# Editing a nanobody against a Rikenella DUF4296 protein

The target is a DUF4296 domain-containing protein from Rikenella, possibly a single domain of it: MTISFRKWFMLACAGIVSLSFTGCDDKNKEQNYLYTIGIEDYQYSSVGSGIDLFGPLTYLESLKIPSNLSVTSTNREDADAQAVARFDTEMAKIDADRLNTYSHYYFRYVLTSVERQQTIAQKEFGTK

The starting binder is a nanobody (VHH): EVQLVESGGGLVQAGGSLRLSCVASGITIKDGFLAWYRQPPGNERDWVATIFGGLPLYADSVKGRFTVSRDNAKNTLYLQMNSLEPEDTATYYCWDHRRDIWGQGTLVTVSS

Structure prediction before any mutation:
Amino acid sequence: MTISFRKWFMLACAGIVSLSFTGCDDKNKEQNYLYTIGIEDYQYSSVGSGIDLFGPLTYLESLKIPSNLSVTSTNREDADAQAVARFDTEMAKIDADRLNTYSHYYFRYVLTSVERQQTIAQKEFGTK
Amino acid sequence: EVQLVESGGGLVQAGGSLRLSCVASGITIKDGFLAWYRQPPGNERDWVATIFGGLPLYADSVKGRFTVSRDNAKNTLYLQMNSLEPEDTATYYCWDHRRDIWGQGTLVTVSS
Repeated sequence: MTISFRKWFMLACAGIVSLSFTGCDDKNKEQNYLYTIGIEDYQYSSVGSGIDLFGPLTYLESLKIPSNLSVTSTNREDADAQAVARFDTEMAKIDADRLNTYSHYYFRYVLTSVERQQTIAQKEFGTK
Repeated sequence: EVQLVESGGGLVQAGGSLRLSCVASGITIKDGFLAWYRQPPGNERDWVATIFGGLPLYADSVKGRFTVSRDNAKNTLYLQMNSLEPEDTATYYCWDHRRDIWGQGTLVTVSS
């Protein structure tokens, strides 16, 4: 039992099987990596009682860009790459033509690693 | 059913502080687009502050004195009001932009 179980265990982990045989060697443990997406440096043209302040934000809210991401991966470099790819997909929802109806706007979307408290990616919209 | 319920209003002397609460039910405010408005007696409803995800925005008249925040665990939006002035006297309303839902309001009276 002991010898054959260990041999079977190693074969299962060597990529022979795609099963969830979770007793395998700990070579590449999957971990959850957490990120946030948020707006920084928001600037707007204030008119009247501030009702126009919602202009760009109303549009952005309709896009349902998530404020949090969780990525499962075996290493941080891969997790960061997946998070950046998702971030770029979310940023692609923002249509510059919808924003050009405003006389002045600027904002910056930022992808941040929660564990490192570090900016991983960002995208600017509009002109300072 | 979605509801917003404000509380924490009252009578306070100029220079004082109050903390308003807006408890939400039927929605999650974690990623919400929520705002505080106020209506002075006999006047129109004016925007005070907004929270968009993690981004706070303020009317010029309250910048540096008021702070909007939220507690996701309590599903509650807050407005901390410091250095209150008589011109801050109003009924304060919580607003959910996405659903266009208003609370019933809480009265703040600032005496000289």

The site on the target combines helical residues (Leu57, Thr58, Leu60, Glu61), strand residues (Ile37, Gly38, Ile39, Asn68) and loop residues (Tyr42, Leu53, Phe54, Pro66, Ser67). The nanobody meets it with its binding loops, CDR1, CDR2 and CDR3, and with framework Trp47. Numbering is sequential along each chain and follows no antibody convention; both chains have a Leu57.

All structures and binding outcomes here are computational estimates, and none has been measured. Each candidate is made from, and compared with, the best design so far, called the working design.

## Candidate 1: L55V

The edit L55V, in CDR2, is predicted to weaken binding greatly. Binder Leu55 rests against target Ile39, Tyr42 and Leu57, whereas the valine variant cannot be placed reliably on the target. Valine is shorter and branches closer to the backbone, so in this sequence it may cover the hydrophobic patch less well. The starting sequence remains the working design.

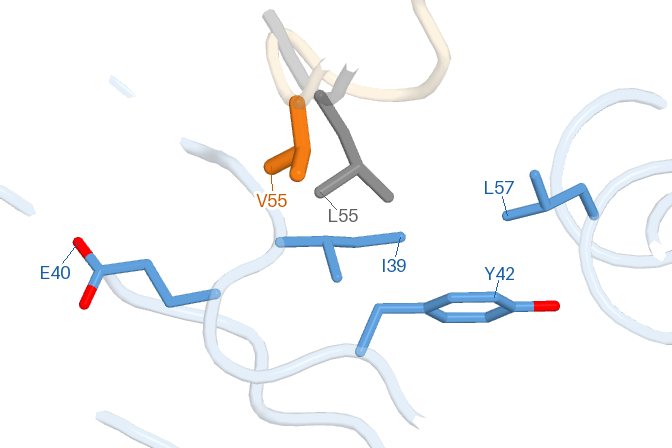
L55V laid onto the earlier design's pose, with the old side chain gray, the new one orange, and target Ile39, Glu40, Tyr42 and Leu57 blue. Only one of the repeated predictions is pictured each time, with dashes for its possible hydrogen bonds; only those that persist from model to model count as bonds in the text.

## Candidate 2: F52L

With F52L, also in CDR2, the candidate ranks far worse. The ring of binder Phe52 lies against target Ile39, Leu57, Leu60 and Glu61, spanning strand and helix. Leucine yields no dependable model of the complex, which suggests that hydrophobicity alone cannot replace a broad aromatic surface here. Phe52 stays.

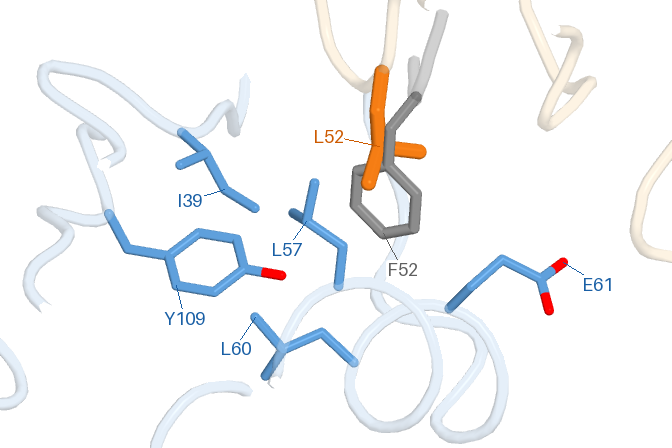
F52L among target Ile39, Leu57, Leu60, Glu61 and Tyr109.

## Candidate 3: A35L

Predicted affinity is much lower after A35L, at the end of CDR1. Binder Ala35 has no consistent contact with the target, and the variant's placement is uncertain, so contacts do not explain the loss. The larger leucine might crowd neighbouring binder side chains that shape the binding face. The edit is dropped.

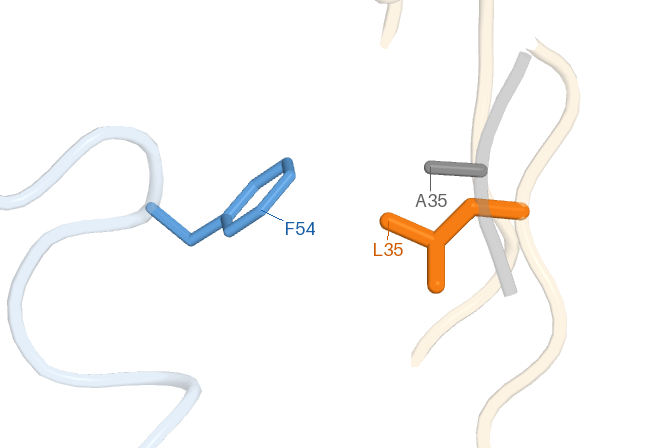
A35L shown with target Phe54.

## Candidate 4: R98S

The CDR3 edit R98S is predicted to strengthen binding. Binder Arg98 lies against target Glu61 and forms a salt bridge with it. Serine replaces these contacts with a hydrogen bond, and binder His97 also gains a hydrogen bond to Glu61. A long, flexible side chain is costly to hold still, and a small one may let the loop settle more comfortably around the carboxylate. R98S enters the working design.

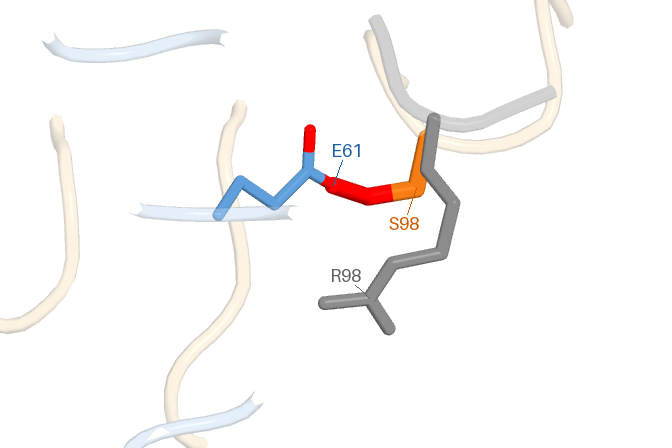
R98S beside target Glu61.

## Candidate 5: F33L

With F33L in CDR1, the candidate ranks better. Leucine keeps the phenylalanine's contacts with target Phe54, Leu57 and Glu61 and adds a hydrogen bond from its backbone to Glu61. Binder Asp31 trades packing against target Ser67 for a hydrogen bond to that residue's backbone.

There are apparent costs: binder Ser98 loses its hydrogen bond to target Glu61, and binder Asp96 brings a like charge near it. The smaller side chain plausibly seats CDR1 well enough to outweigh both. F33L is carried forward.

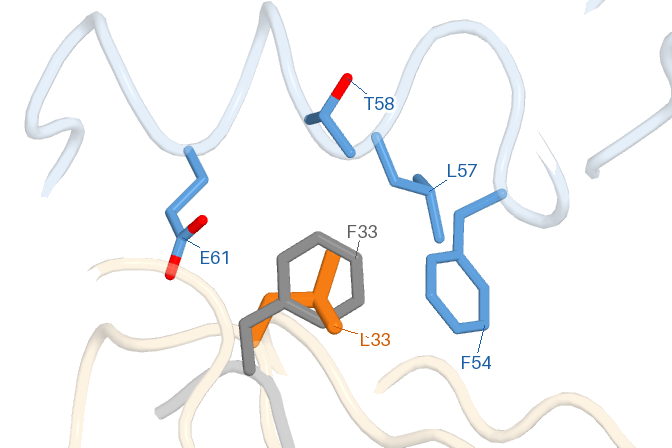
F33L with target Phe54, Leu57, Thr58 and Glu61.

## Candidate 6: D31S and G53S

Pairing D31S in CDR1 with G53S in CDR2 leaves predicted binding about the same. Binder Asp31 hydrogen-bonds to the backbone and side chain of target Ser67, while Ser31 only grazes target Ile65 and Ser67. Binder Gly53 skims the target strand from Ile37 to Ile39, while Ser53 sits against Ile39 and bonds to it backbone to backbone. A loss and a gain may cancel, though neither is isolated. Neither edit is kept.

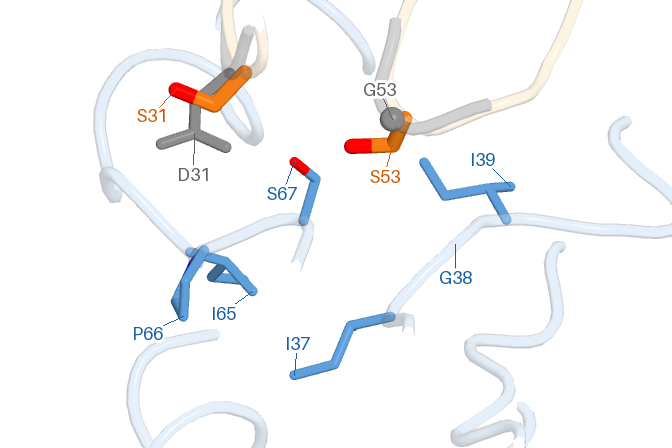
D31S and G53S with target Ile37 to Ile39 and Ile65 to Ser67.

## Candidate 7: G53N

The single edit G53N makes no appreciable difference to predicted affinity. Where glycine only brushes the strand, binder Asn53 hydrogen-bonds to the backbone of target Ile37 and touches target Ser67. An amide must shed water to bond at an interface, so these contacts may merely repay that cost. The working design is unchanged.

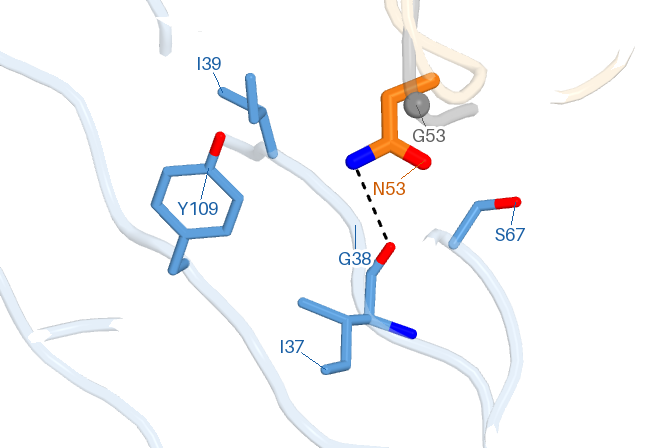
G53N near target Ile37, Gly38, Ile39 and Ser67.

## Candidate 8: G53N and L55V

Together, the CDR2 edits G53N and L55V are predicted to stabilize the complex. In place of glycine's light touch, binder Asn53 hydrogen-bonds to the backbone of target Ile37 and Ile39 and lies against Gly38 and Ile39. Binder Val55 retains leucine's contacts with target Ile39 and Tyr42 but loses target Leu57. The binder's own Leu57 gains contact with target Phe54.

G53N alone is neutral, and L55V alone ranks far worse in the starting sequence. The shorter valine may let asparagine align with the strand, making the value of each edit depend on its surroundings. Both are adopted.

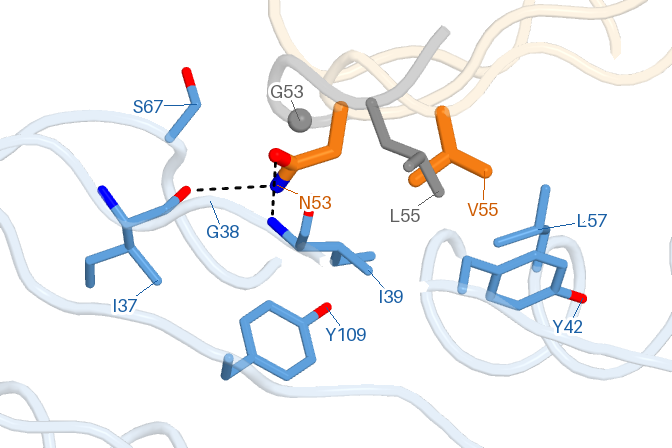
G53N and L55V with target Ile37, Gly38, Ile39, Tyr42 and Leu57.

## Candidate 9: F52Q and L57I

Predicted binding is much weaker with F52Q and L57I, both in CDR2. In the working design, binder Phe52 spans target Ile39 and the helix, and binder Leu57 meets target Tyr42, Phe54 and Leu57. The variant has no trustworthy bound arrangement. A polar amide in place of the ring is a likely cause, given F52L, but isoleucine's different branching could contribute. Both edits are discarded.

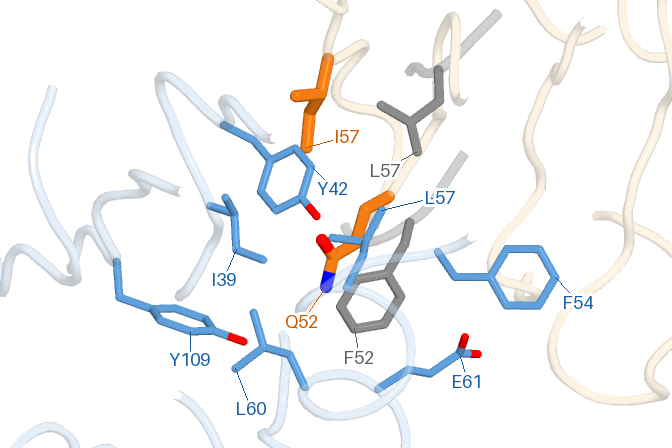
F52Q and L57I amid target Ile39, Tyr42, Phe54, Leu57, Leu60 and Glu61.

## Candidate 10: F52V

The candidate carrying F52V ranks far worse. Its position on the target is unresolved, leaving nothing to compare with the ring's contacts to target Ile39, Leu57, Leu60 and Glu61. Valine, like leucine, is hydrophobic but probably lacks the size and flat shape to fill this space. The working design retains Phe52.

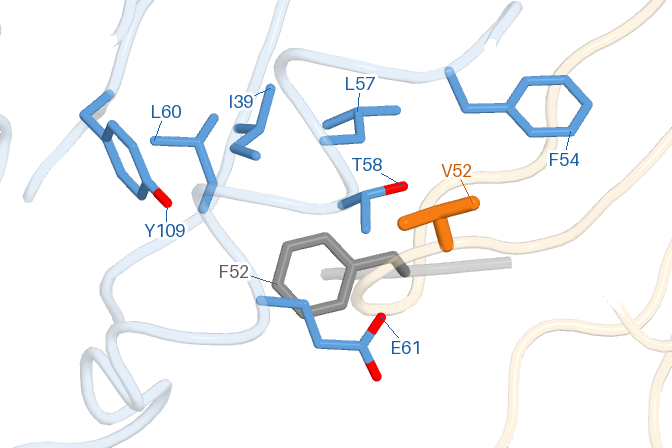
F52V with target Ile39, Phe54, Leu57, Leu60 and Glu61.

## Candidate 11: S98K

In CDR3, S98K is predicted to destabilize the complex severely. Binder Ser98 by now makes only glancing contact with target Glu61. Lysine could in principle form a salt bridge there, but no reliable binding mode emerges. Since arginine also ranks below serine, long cationic side chains seem to suit this position poorly despite the nearby acid. Ser98 remains.

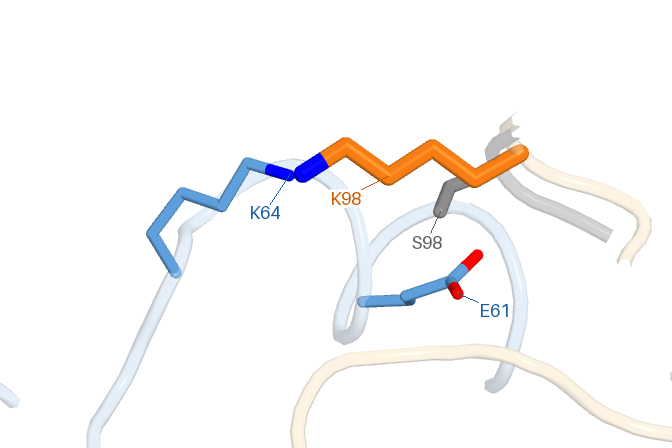
S98K laid onto the earlier design's pose, with target Glu61 and Lys64.

## Candidate 12: K30Q and P56L

Predicted affinity is higher with K30Q in CDR1 and P56L in CDR2. Binder Lys30 scarcely reaches target Ser67 and Asn68, whereas Gln30, whose amide can both donate and accept, hydrogen-bonds to Asn68. Neither proline nor leucine at binder position 56 contacts the target consistently, but neighbouring Val55 now reaches target Leu57. The gain could come from the new bond, from a loop freed of proline's constraint, or from both. The pair joins the working design.

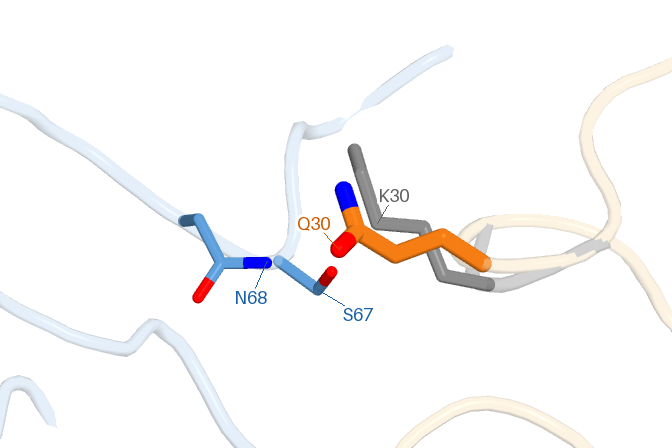
K30Q beside target Ser67 and Asn68.

## Candidate 13: L33M and N53G

Combining L33M in CDR1 with N53G in CDR2 gives much weaker predicted binding. Binder Met33 preserves most of leucine's contacts, including the backbone hydrogen bond to target Glu61, but loses target Thr58. Binder Gly53 bonds backbone to backbone with target Ile39, giving up asparagine's packing and its bond to target Ile37. Gly53 with Val55 also fares badly in candidate 1, which casts suspicion on the reversion without clearing methionine. Neither edit is retained.

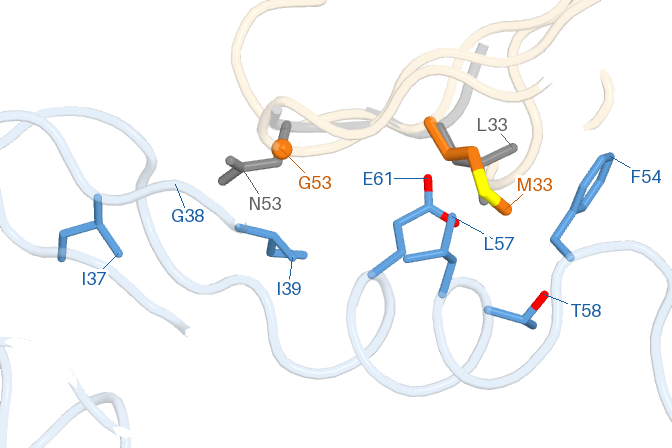
L33M and N53G with target Ile37 to Ile39, Phe54, Leu57, Thr58 and Glu61.

## Candidate 14: L33K

The CDR1 edit L33K lowers predicted affinity sharply. Binder Leu33 nestles among target Phe54, Leu57, Thr58 and Glu61, while the lysine variant finds no convincing fit. Burying a charge in these largely nonpolar surroundings probably costs more than pairing with Glu61 could return. Leu33 stays.

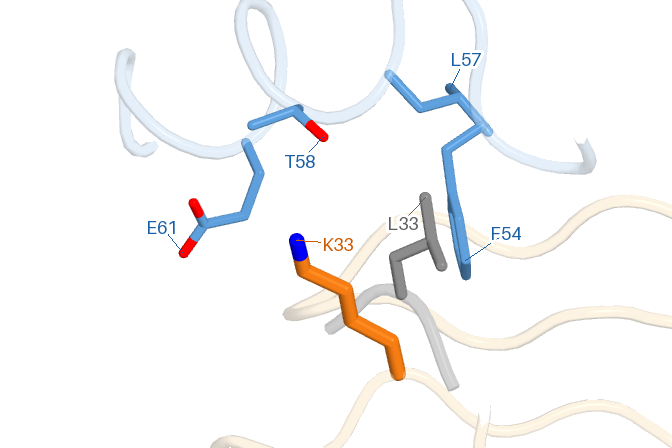
L33K among target Phe54, Leu57, Thr58 and Glu61.

## Candidate 15: L33W and N53D

With L33W in CDR1 and N53D in CDR2, the candidate ranks far worse. Binder Trp33 touches the same residues as leucine but loses the backbone hydrogen bond to target Glu61. Binder Asp53 only skims the target strand and Ser67, without asparagine's hydrogen bonds. Binder Asp31 swaps its bond to the Ser67 backbone for packing, and binder Phe52 loses target Leu60.

Binder Ser98 regains its bond to target Glu61, and binder Asp96 no longer sits near that charge, but these changes do not compensate. Tryptophan's bulk may displace the loops, and aspartate's side chain cannot donate to backbone carbonyls; their effects cannot be separated. Both are set aside.

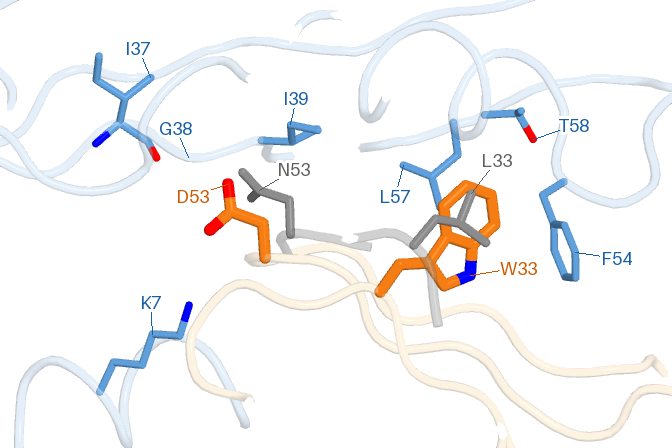
L33W and N53D with target Ile37 to Ile39, Phe54, Leu57 and Thr58.

## Candidate 16: N53Y

In CDR2, N53Y is predicted to weaken binding. Binder Tyr53 leans on target Ile37, Gly38 and Ser67 and hydrogen-bonds to the backbone of target Ile65, but asparagine's bonds to the strand disappear. Binder Gln30 also switches its hydrogen bond from target Asn68 to Ser67. The ring apparently fits, yet matches the strand less well than a compact amide. Asn53 is kept.

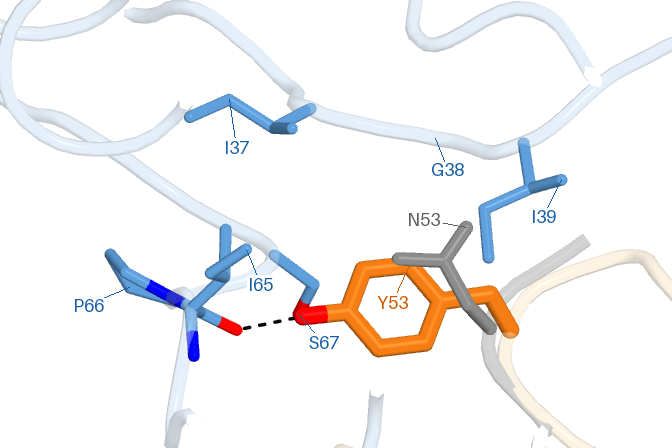
N53Y with target Ile37 to Ile39 and Ile65 to Ser67.

## Candidate 17: L57M

After the CDR2 edit L57M, the candidate ranks about the same. Binder Leu57 contacts target Tyr42, Phe54 and Leu57, whereas methionine keeps only Phe54. The lost contacts may contribute little, or the flexible side chain may compensate against Phe54. The edit is not carried forward.

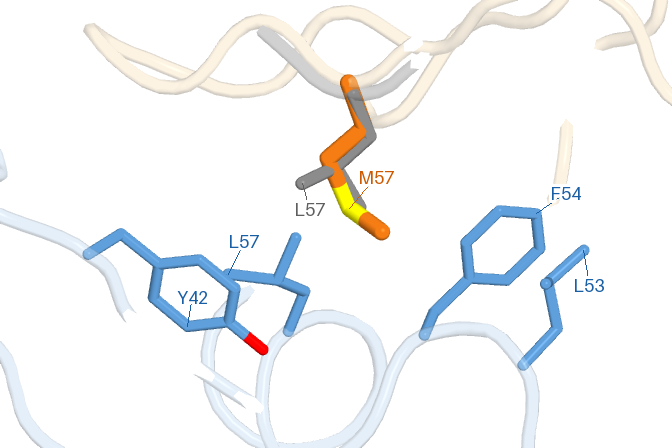
L57M with target Tyr42, Leu53, Phe54 and Leu57.

## The resulting design

Candidate 12 is the best overall and ranks far better than the start, with a confidently predicted interface. It carries K30Q, F33L, G53N, L55V, P56L and R98S.

Its sequence is: EVQLVESGGGLVQAGGSLRLSCVASGITIQDGLLAWYRQPPGNERDWVATIFNGVLLYADSVKGRFTVSRDNAKNTLYLQMNSLEPEDTATYYCWDHSRDIWGQGTLVTVSS

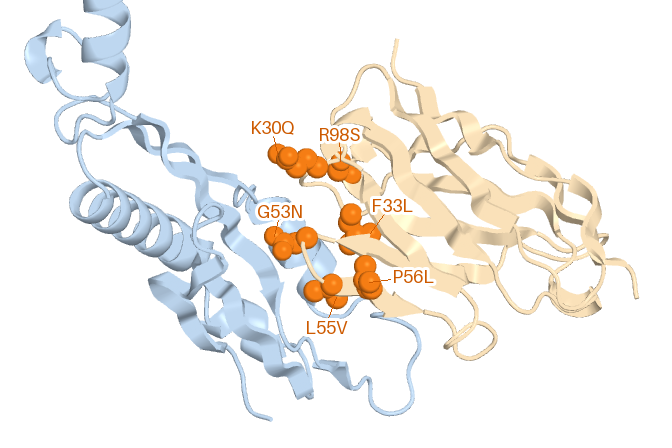
The whole final complex, with the target pale blue, the binder pale orange and side chains that differ from the start as orange spheres.

## What this target wants from a binder

The predictions favor a hydrophobic centre of well-matched shapes. Binder position 52 prefers phenylalanine's ring between target Ile39 and the helix, and position 33 prefers a medium-sized leucine against the helix and target Phe54. Binder Trp47, Thr50 and Trp95 also meet Phe54, though no edit tests them. Binder position 57 accepts leucine or methionine.

Around that centre, the predictions favor hydrogen bonds. Binder Asn53, paired with Val55, engages the target strand's backbone. Binder Asp31 and Gln30 bond to target Ser67 and Asn68 respectively, although Gln30 is tested only alongside Leu56. Target Glu61 is met by binder His97 and the Leu33 backbone, with a small serine at binder position 98.

The predictions argue against smaller side chains at binder position 52, lysine at 33, long positive side chains at 98, leucine's bulk at 35 and tyrosine at 53. Methionine or tryptophan at 33 and aspartate at 53 are suspect, but appear only in paired edits. Binder positions 53 and 55 are best chosen together, since both candidates that combine Gly53 with Val55 have much weaker predicted binding.